Designing a minibinder against a Roseobacteraceae toxin

This site on a toxin from Roseobacteraceae poses a problem of mixed chemistry: aromatic and aliphatic side chains lie close to acidic ones. A binder has to cover nonpolar surface while accommodating charges that are costly to take out of water.

Target sequence: MTEFRLTRTAVADLDDIWDHSKVTWGEQRAESYVTEIFACFSRAAAAPETGRDRSVFVPGARSLPVGRHLVFYRMVGPDVVILRVVHERRNWAALSFAYDQD

Starting binder, 86 residues: DEPRRRIARAAIRFARHKAEELSPDGDPRILERLDGVLKQALEFAGEEDLEEIREIIEIAEEVYPGDPRVEEARRRYERRAAELAQ

All structures and effects on binding described here come from computation rather than measurement. Each candidate is made from the incumbent, the best design so far, and compared with it. Replacements are always in the binder, which meets the target with its first two helices.

1. What does glutamate in place of Pro3 do, at a helix 1 position with no lasting target contact? Prediction: Predicted affinity decreases sharply, and no reliable binding pose emerges. The contacts do not explain the loss.

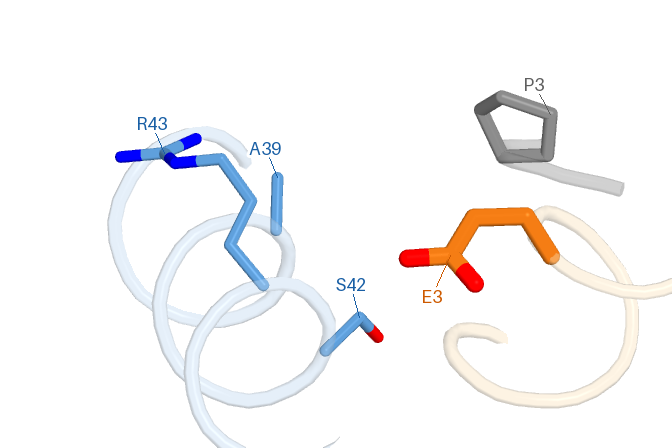
Glutamate (orange) in place of binder Pro3 (gray), with target Ala39, Ser42 and Arg43 (blue). Here and below, any dashes link polar atoms that lie close in one sampled model; the text follows the consensus of the predictions, so the two can differ.

2. Ile7 in helix 1 rests against target Ala39. How does valine in place of Ile7 fare? Prediction: The replacement is predicted to be neutral, and the incumbent stays. Valine still reaches target Ala39, so isoleucine's extra carbon appears to add little in this design.

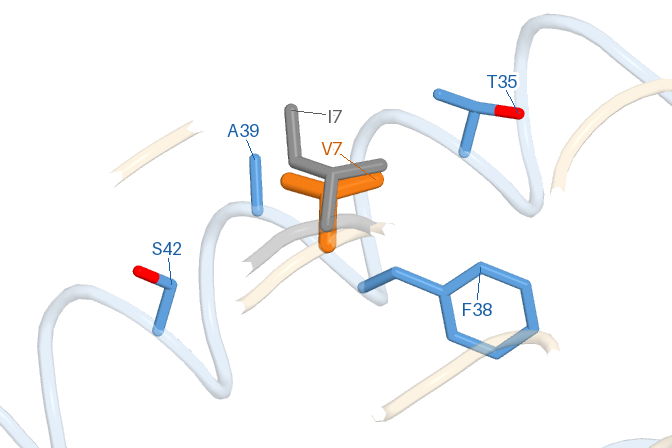
Valine in place of binder Ile7, with target Thr35, Phe38, Ala39 and Ser42.

3. Gln40 in helix 2 forms a hydrogen bond with target Thr35. What follows from alanine in place of Gln40? Prediction: This candidate is a poorer predicted binder, and its placement is uncertain. Alanine's side chain cannot make that bond, which may matter to the interface as it now stands.

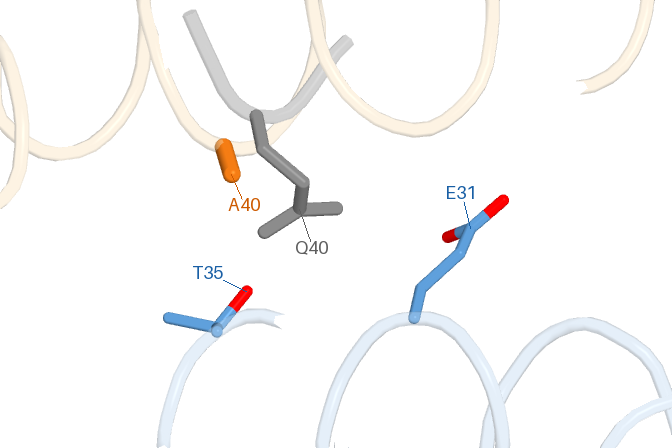
Alanine in place of binder Gln40, with target Glu31 and Thr35.

4. What about leucine in place of Ala10, isoleucine in place of Ala11 and glycine in place of Phe14? All three helix 1 residues touch target Phe38; Ala10 also meets target Phe4, and Phe14 meets target Val11 and Leu14. Prediction: The set is expected to hurt badly, leaving no convincing complex. Larger side chains may crowd the interface while glycine loosens the helix, but the effects cannot be separated.

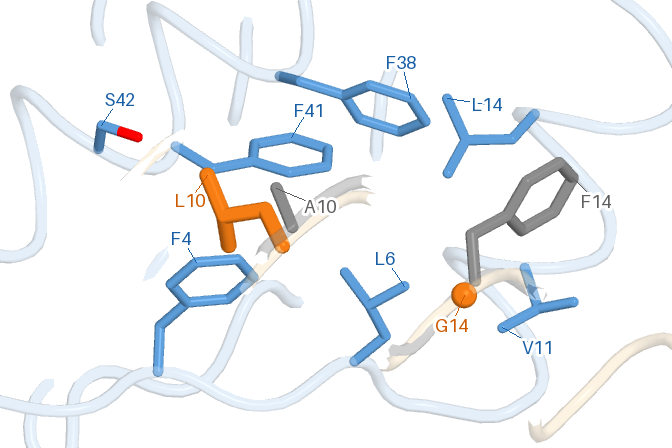
Glycine in place of binder Phe14 and leucine in place of Ala10, laid onto the incumbent's pose, with target Phe4, Val11, Leu14 and Phe38.

5. Glu32 in helix 2 forms a salt bridge with target Lys22. Does aspartate in place of Glu32 make a difference? Prediction: Predicted affinity is about the same, so glutamate stays. The shorter acid only grazes target Trp18 and Lys22, suggesting that the bridge contributes little.

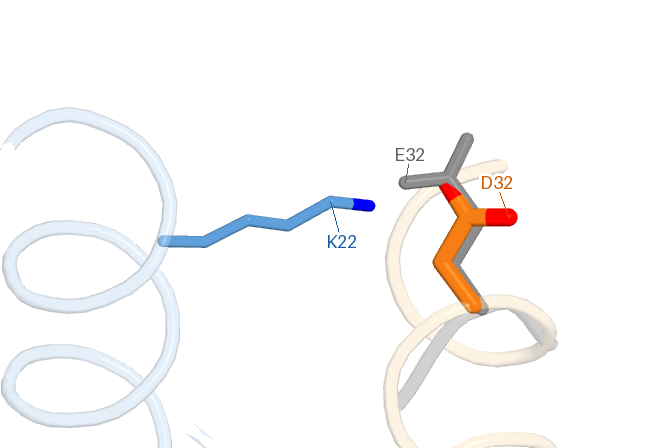
Aspartate in place of binder Glu32, with target Lys22.

6. What comes of glutamate in place of Pro3, threonine in place of Phe14 and leucine in place of Gly36? Pro3 has no regular partner, Phe14 lies against target Val11, Leu14 and Phe38, and Gly36 in helix 2 skims target Trp18 and Glu31. Prediction: This is a better predicted binder, and all three replacements are carried forward. Leu36 nestles against target Trp18, Glu31 and Val34, Thr14 retains target Val11, and binder Glu3 brushes target Ala39 and Ser42. Target Phe38 now meets binder Ile7 instead of Ala10 and Ala11. Leucine plausibly fills vacant space and steadies the helix, though no replacement can take sole credit.

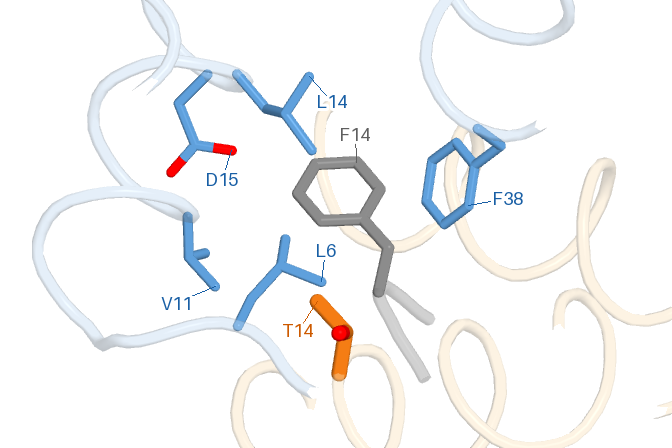
Threonine in place of binder Phe14, with target Leu6, Val11, Leu14 and Phe38.

7. With Leu36 against target Trp18, Glu31 and Val34, what is the effect of glutamate in place of Leu36? Prediction: It is predicted to be strongly deleterious, with no dependable pose. A carboxylate is probably ill suited to lying among nonpolar side chains and beside another acid.

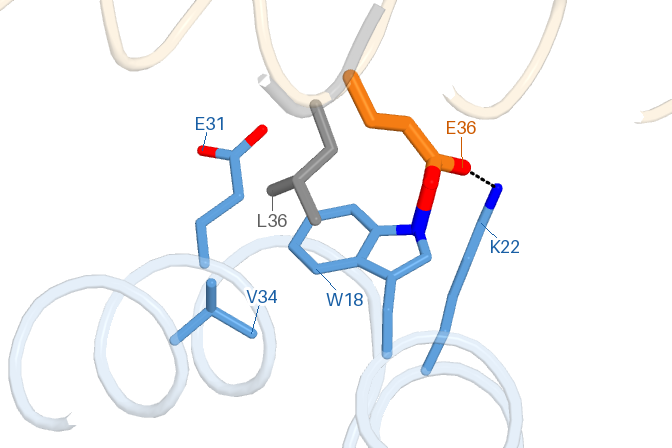
Glutamate in place of binder Leu36, with target Trp18, Lys22, Glu31 and Val34.

8. How does the binder take phenylalanine in place of Ile7, tyrosine in place of Lys18 and tyrosine in place of Arg33? Ile7 contacts target Phe4, Phe38 and Ser42, and Lys18 in helix 1 pairs with target Asp15. Arg33 in helix 2 touches that aspartate and bridges to target Asp19. Prediction: Predicted affinity decreases steeply, and the binder finds no clear position. Aromatic bulk, lost salt bridges or both could be responsible.

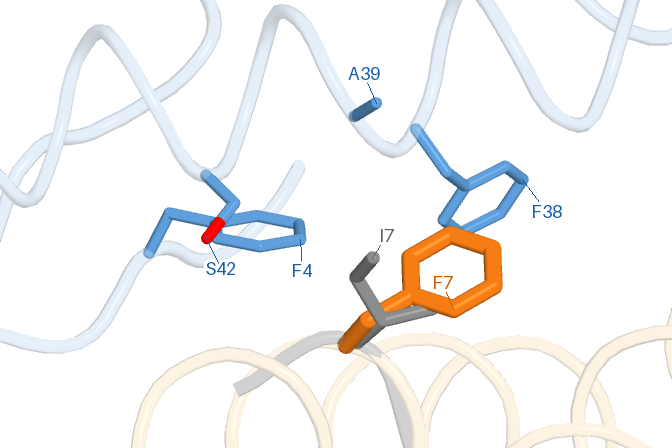
Phenylalanine in place of binder Ile7, laid onto the incumbent's pose, with target Phe4, Phe38, Ala39 and Ser42.

9. In helix 1, Glu2 touches target Met1 and Arg9 grazes target Glu3, while Arg33 in helix 2 engages target Asp15 and Asp19. What happens with aspartate in place of Glu2, methionine in place of Arg9 and proline in place of Arg33? Prediction: The result is a far poorer predicted binder, lacking a trustworthy pose. Proline is a likely suspect because it breaks a helix's backbone hydrogen bonding, but it is not tested alone.

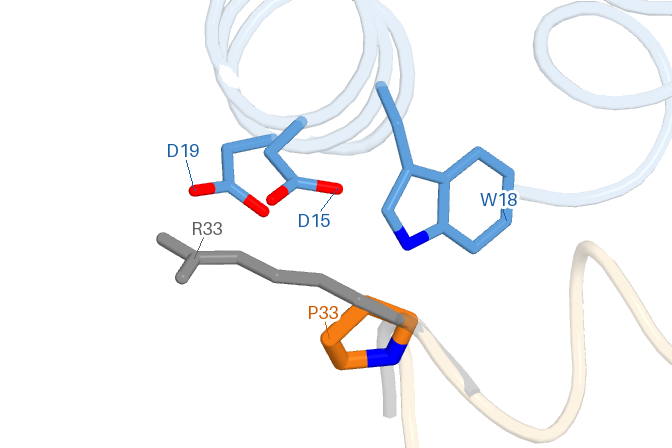
Proline in place of binder Arg33, laid onto the incumbent's pose, with target Asp15, Trp18 and Asp19.

10. Glu2 lies against target Met1. What does methionine in place of Glu2 bring? Prediction: It is expected neither to help nor to hurt, and is not kept. Methionine holds the same contact, so charge seems unimportant here. Elsewhere, binder Glu21 loses a salt bridge with target Arg8.

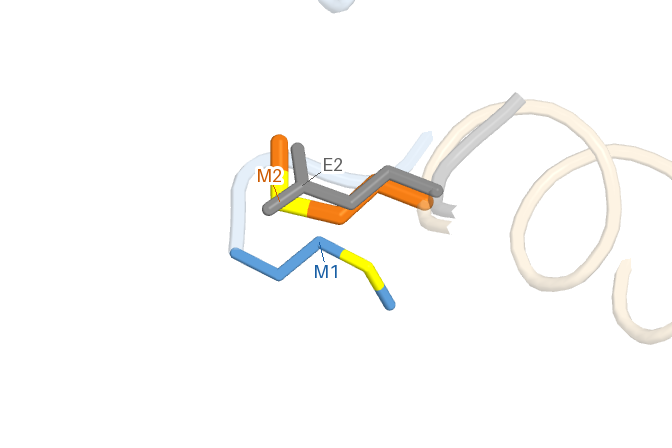
Methionine in place of binder Glu2, with target Met1.

11. Lys18 makes a salt bridge with target Asp15. How does leucine in place of Lys18 turn out? Prediction: Predicted affinity increases greatly, making this candidate the incumbent. Leu18 only skims target Val11, and binder Arg29 gains a bridge to target Asp16. Binder Glu32 and Arg33 lose their bridges to target Lys22 and Asp19, Glu32 now sits near target acids, and Thr14 leaves target Val11. These contacts do not readily explain the gain; leucine may favor the helix or cost less to shield from water.

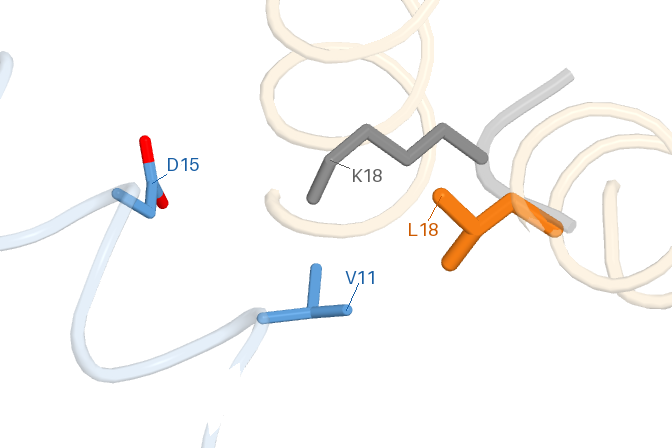
Leucine in place of binder Lys18, with target Val11 and Asp15.

12. What of lysine in place of Glu2, leucine in place of Ile7 and lysine in place of Arg29? Glu2 meets target Met1, Ile7 meets target Phe4, Phe38 and Ser42, and Arg29 in helix 2 bridges to target Asp15, Asp16 and Asp19. Prediction: Together they are predicted to be highly deleterious, and the complex is poorly defined. Isoleucine's branching or arginine's ability to span several acids may matter, as may the charge reversal.

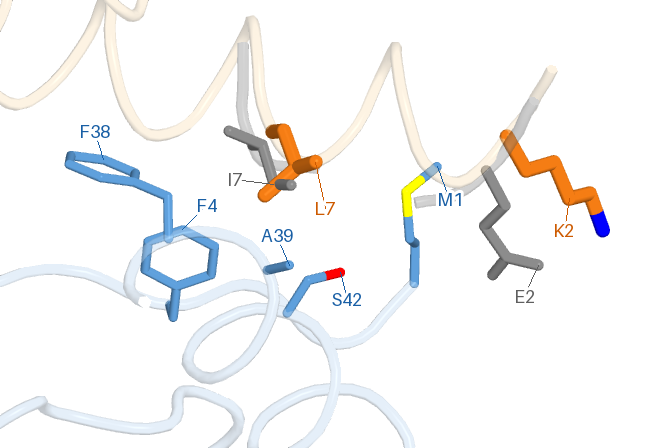
Leucine in place of binder Ile7 and lysine in place of Glu2, with target Met1, Phe4, Phe38 and Ser42.

13. Binder Glu3 touches target Ser42, Leu31 in helix 2 has no consistent target contact, and Leu36 sits against target Leu14, Trp18 and Val34. What results from proline in place of Glu3, phenylalanine in place of Leu31 and glycine in place of Leu36? Prediction: The combination is expected to hurt severely, with no credible placement. Losing Leu36's nonpolar contacts is a plausible cause, consistent with candidate 7, although the other replacements may contribute.

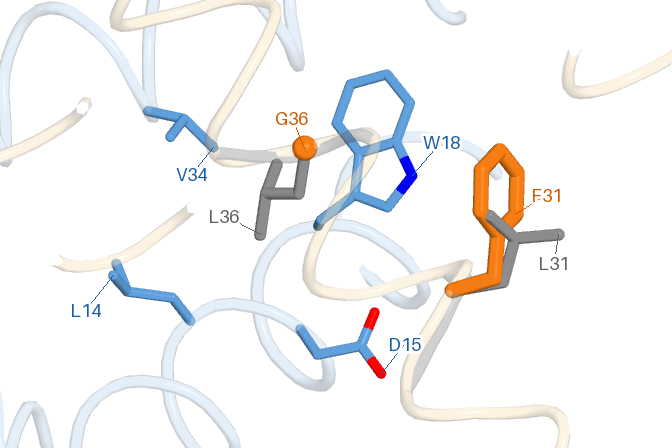
Glycine in place of binder Leu36 and phenylalanine in place of Leu31, laid onto the incumbent's pose, with target Leu14, Asp15, Trp18 and Val34.

14. Glu43 in helix 2 has no stable partner on the target. Does isoleucine in place of Glu43 matter? Prediction: It is predicted to be beneficial and is carried forward. Ile43 leans on target Glu31 and binder Leu36 gains contact with target Asp15, while Arg29 loses its bridge to target Asp16. The replacement probably adds packing while removing a negative charge near a target acid.

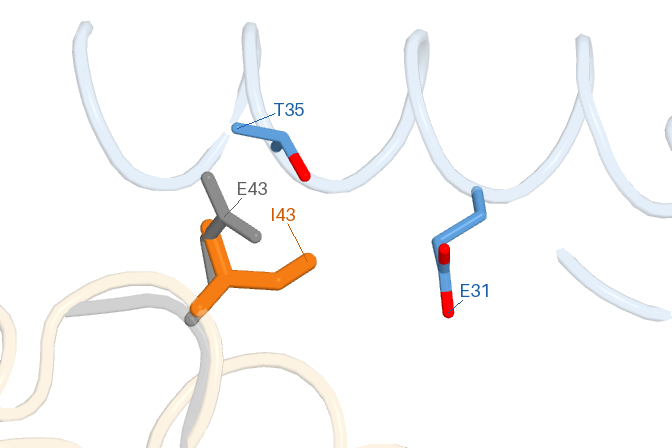
Isoleucine in place of binder Glu43, with target Glu31 and Thr35.

15. Ala11 now only just reaches target Phe38. What does threonine in place of Ala11 do? Prediction: Predicted affinity is essentially unchanged, and alanine stays. Threonine contacts target Phe38 more fully, and binder Arg6 gains a hydrogen bond to the backbone of target Ser42. Threonine's weaker preference for helices may offset these additions.

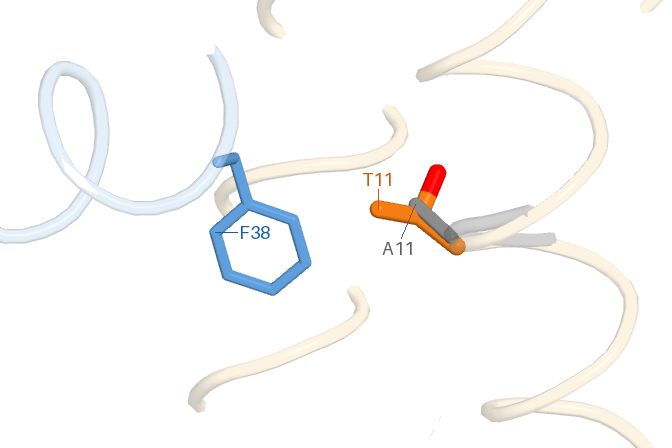
Threonine in place of binder Ala11, with target Phe38.

16. Gln40 now lies against target Val34, Thr35 and Phe38, still hydrogen bonded to Thr35. How does alanine in place of Gln40 fare in this setting? Prediction: Here it is predicted to be neutral, and the incumbent stands. Alanine retains only target Phe38, binder Arg33 loses its bridge to target Asp15, and Leu36 leaves target Val34. The contrast with candidate 3 suggests that the remodelled interface depends less on this hydrogen bond.

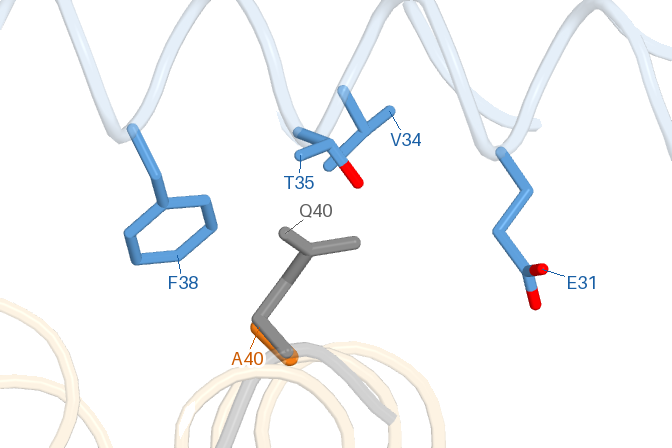
Alanine in place of binder Gln40, with target Glu31, Val34, Thr35 and Phe38.

17. Phe44 in helix 2 rests on target Thr35. What follows from threonine in place of Phe44? Prediction: This is a comparable predicted binder, so phenylalanine remains. Threonine makes no persistent target contact, which suggests that the ring contributes little.

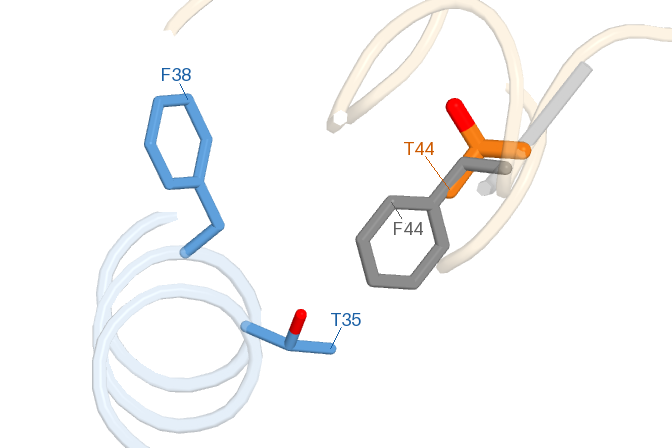
Threonine in place of binder Phe44, with target Thr35 and Phe38.

The best design overall is candidate 14, a far better predicted binder than the start, with a confidently modelled interface. It carries glutamate in place of Pro3, threonine in place of Phe14, leucine in place of Lys18, leucine in place of Gly36 and isoleucine in place of Glu43.

Final sequence: DEERRRIARAAIRTARHLAEELSPDGDPRILERLDLVLKQALIFAGEEDLEEIREIIEIAEEVYPGDPRVEEARRRYERRAAELAQ

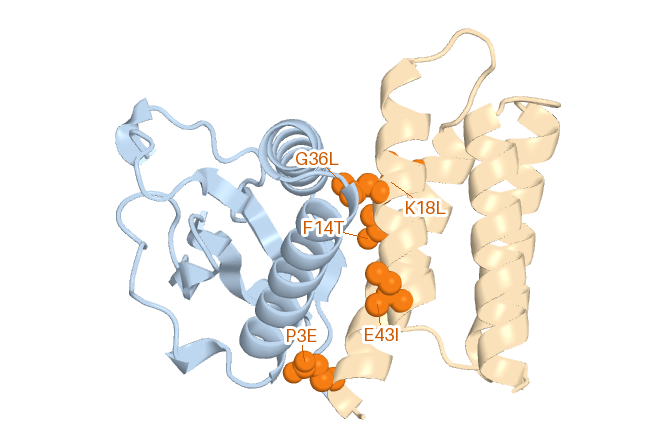
The whole final complex, with the target pale blue, the binder pale orange and the side chains that differ from the start as orange spheres.

The predictions favor aliphatic side chains at three binder positions: leucine at 36 against target Leu14, Trp18 and Val34, leucine at 18 near target Val11, and isoleucine at 43 beside target Glu31. They also favor keeping Ile7 against target Phe4 and Phe38, a small residue at 10, and arginines at 29 and 33 facing the acids around target Asp15, though that evidence comes from combined replacements. Binder Arg6 and Arg13 hydrogen bond to the target's backbone in the model, but their importance is untested.

Binder positions 2, 11, 32 and 44 tolerate the single replacements tried, and Gln40 becomes dispensable only in the later design. The predictions argue against an acid at 36 and, less certainly, against glycine or proline within the contacting helices and extra bulk at 7 and 10. They give no reason to preserve every salt bridge, since at position 18 a nonpolar side chain is much preferred to a paired charge.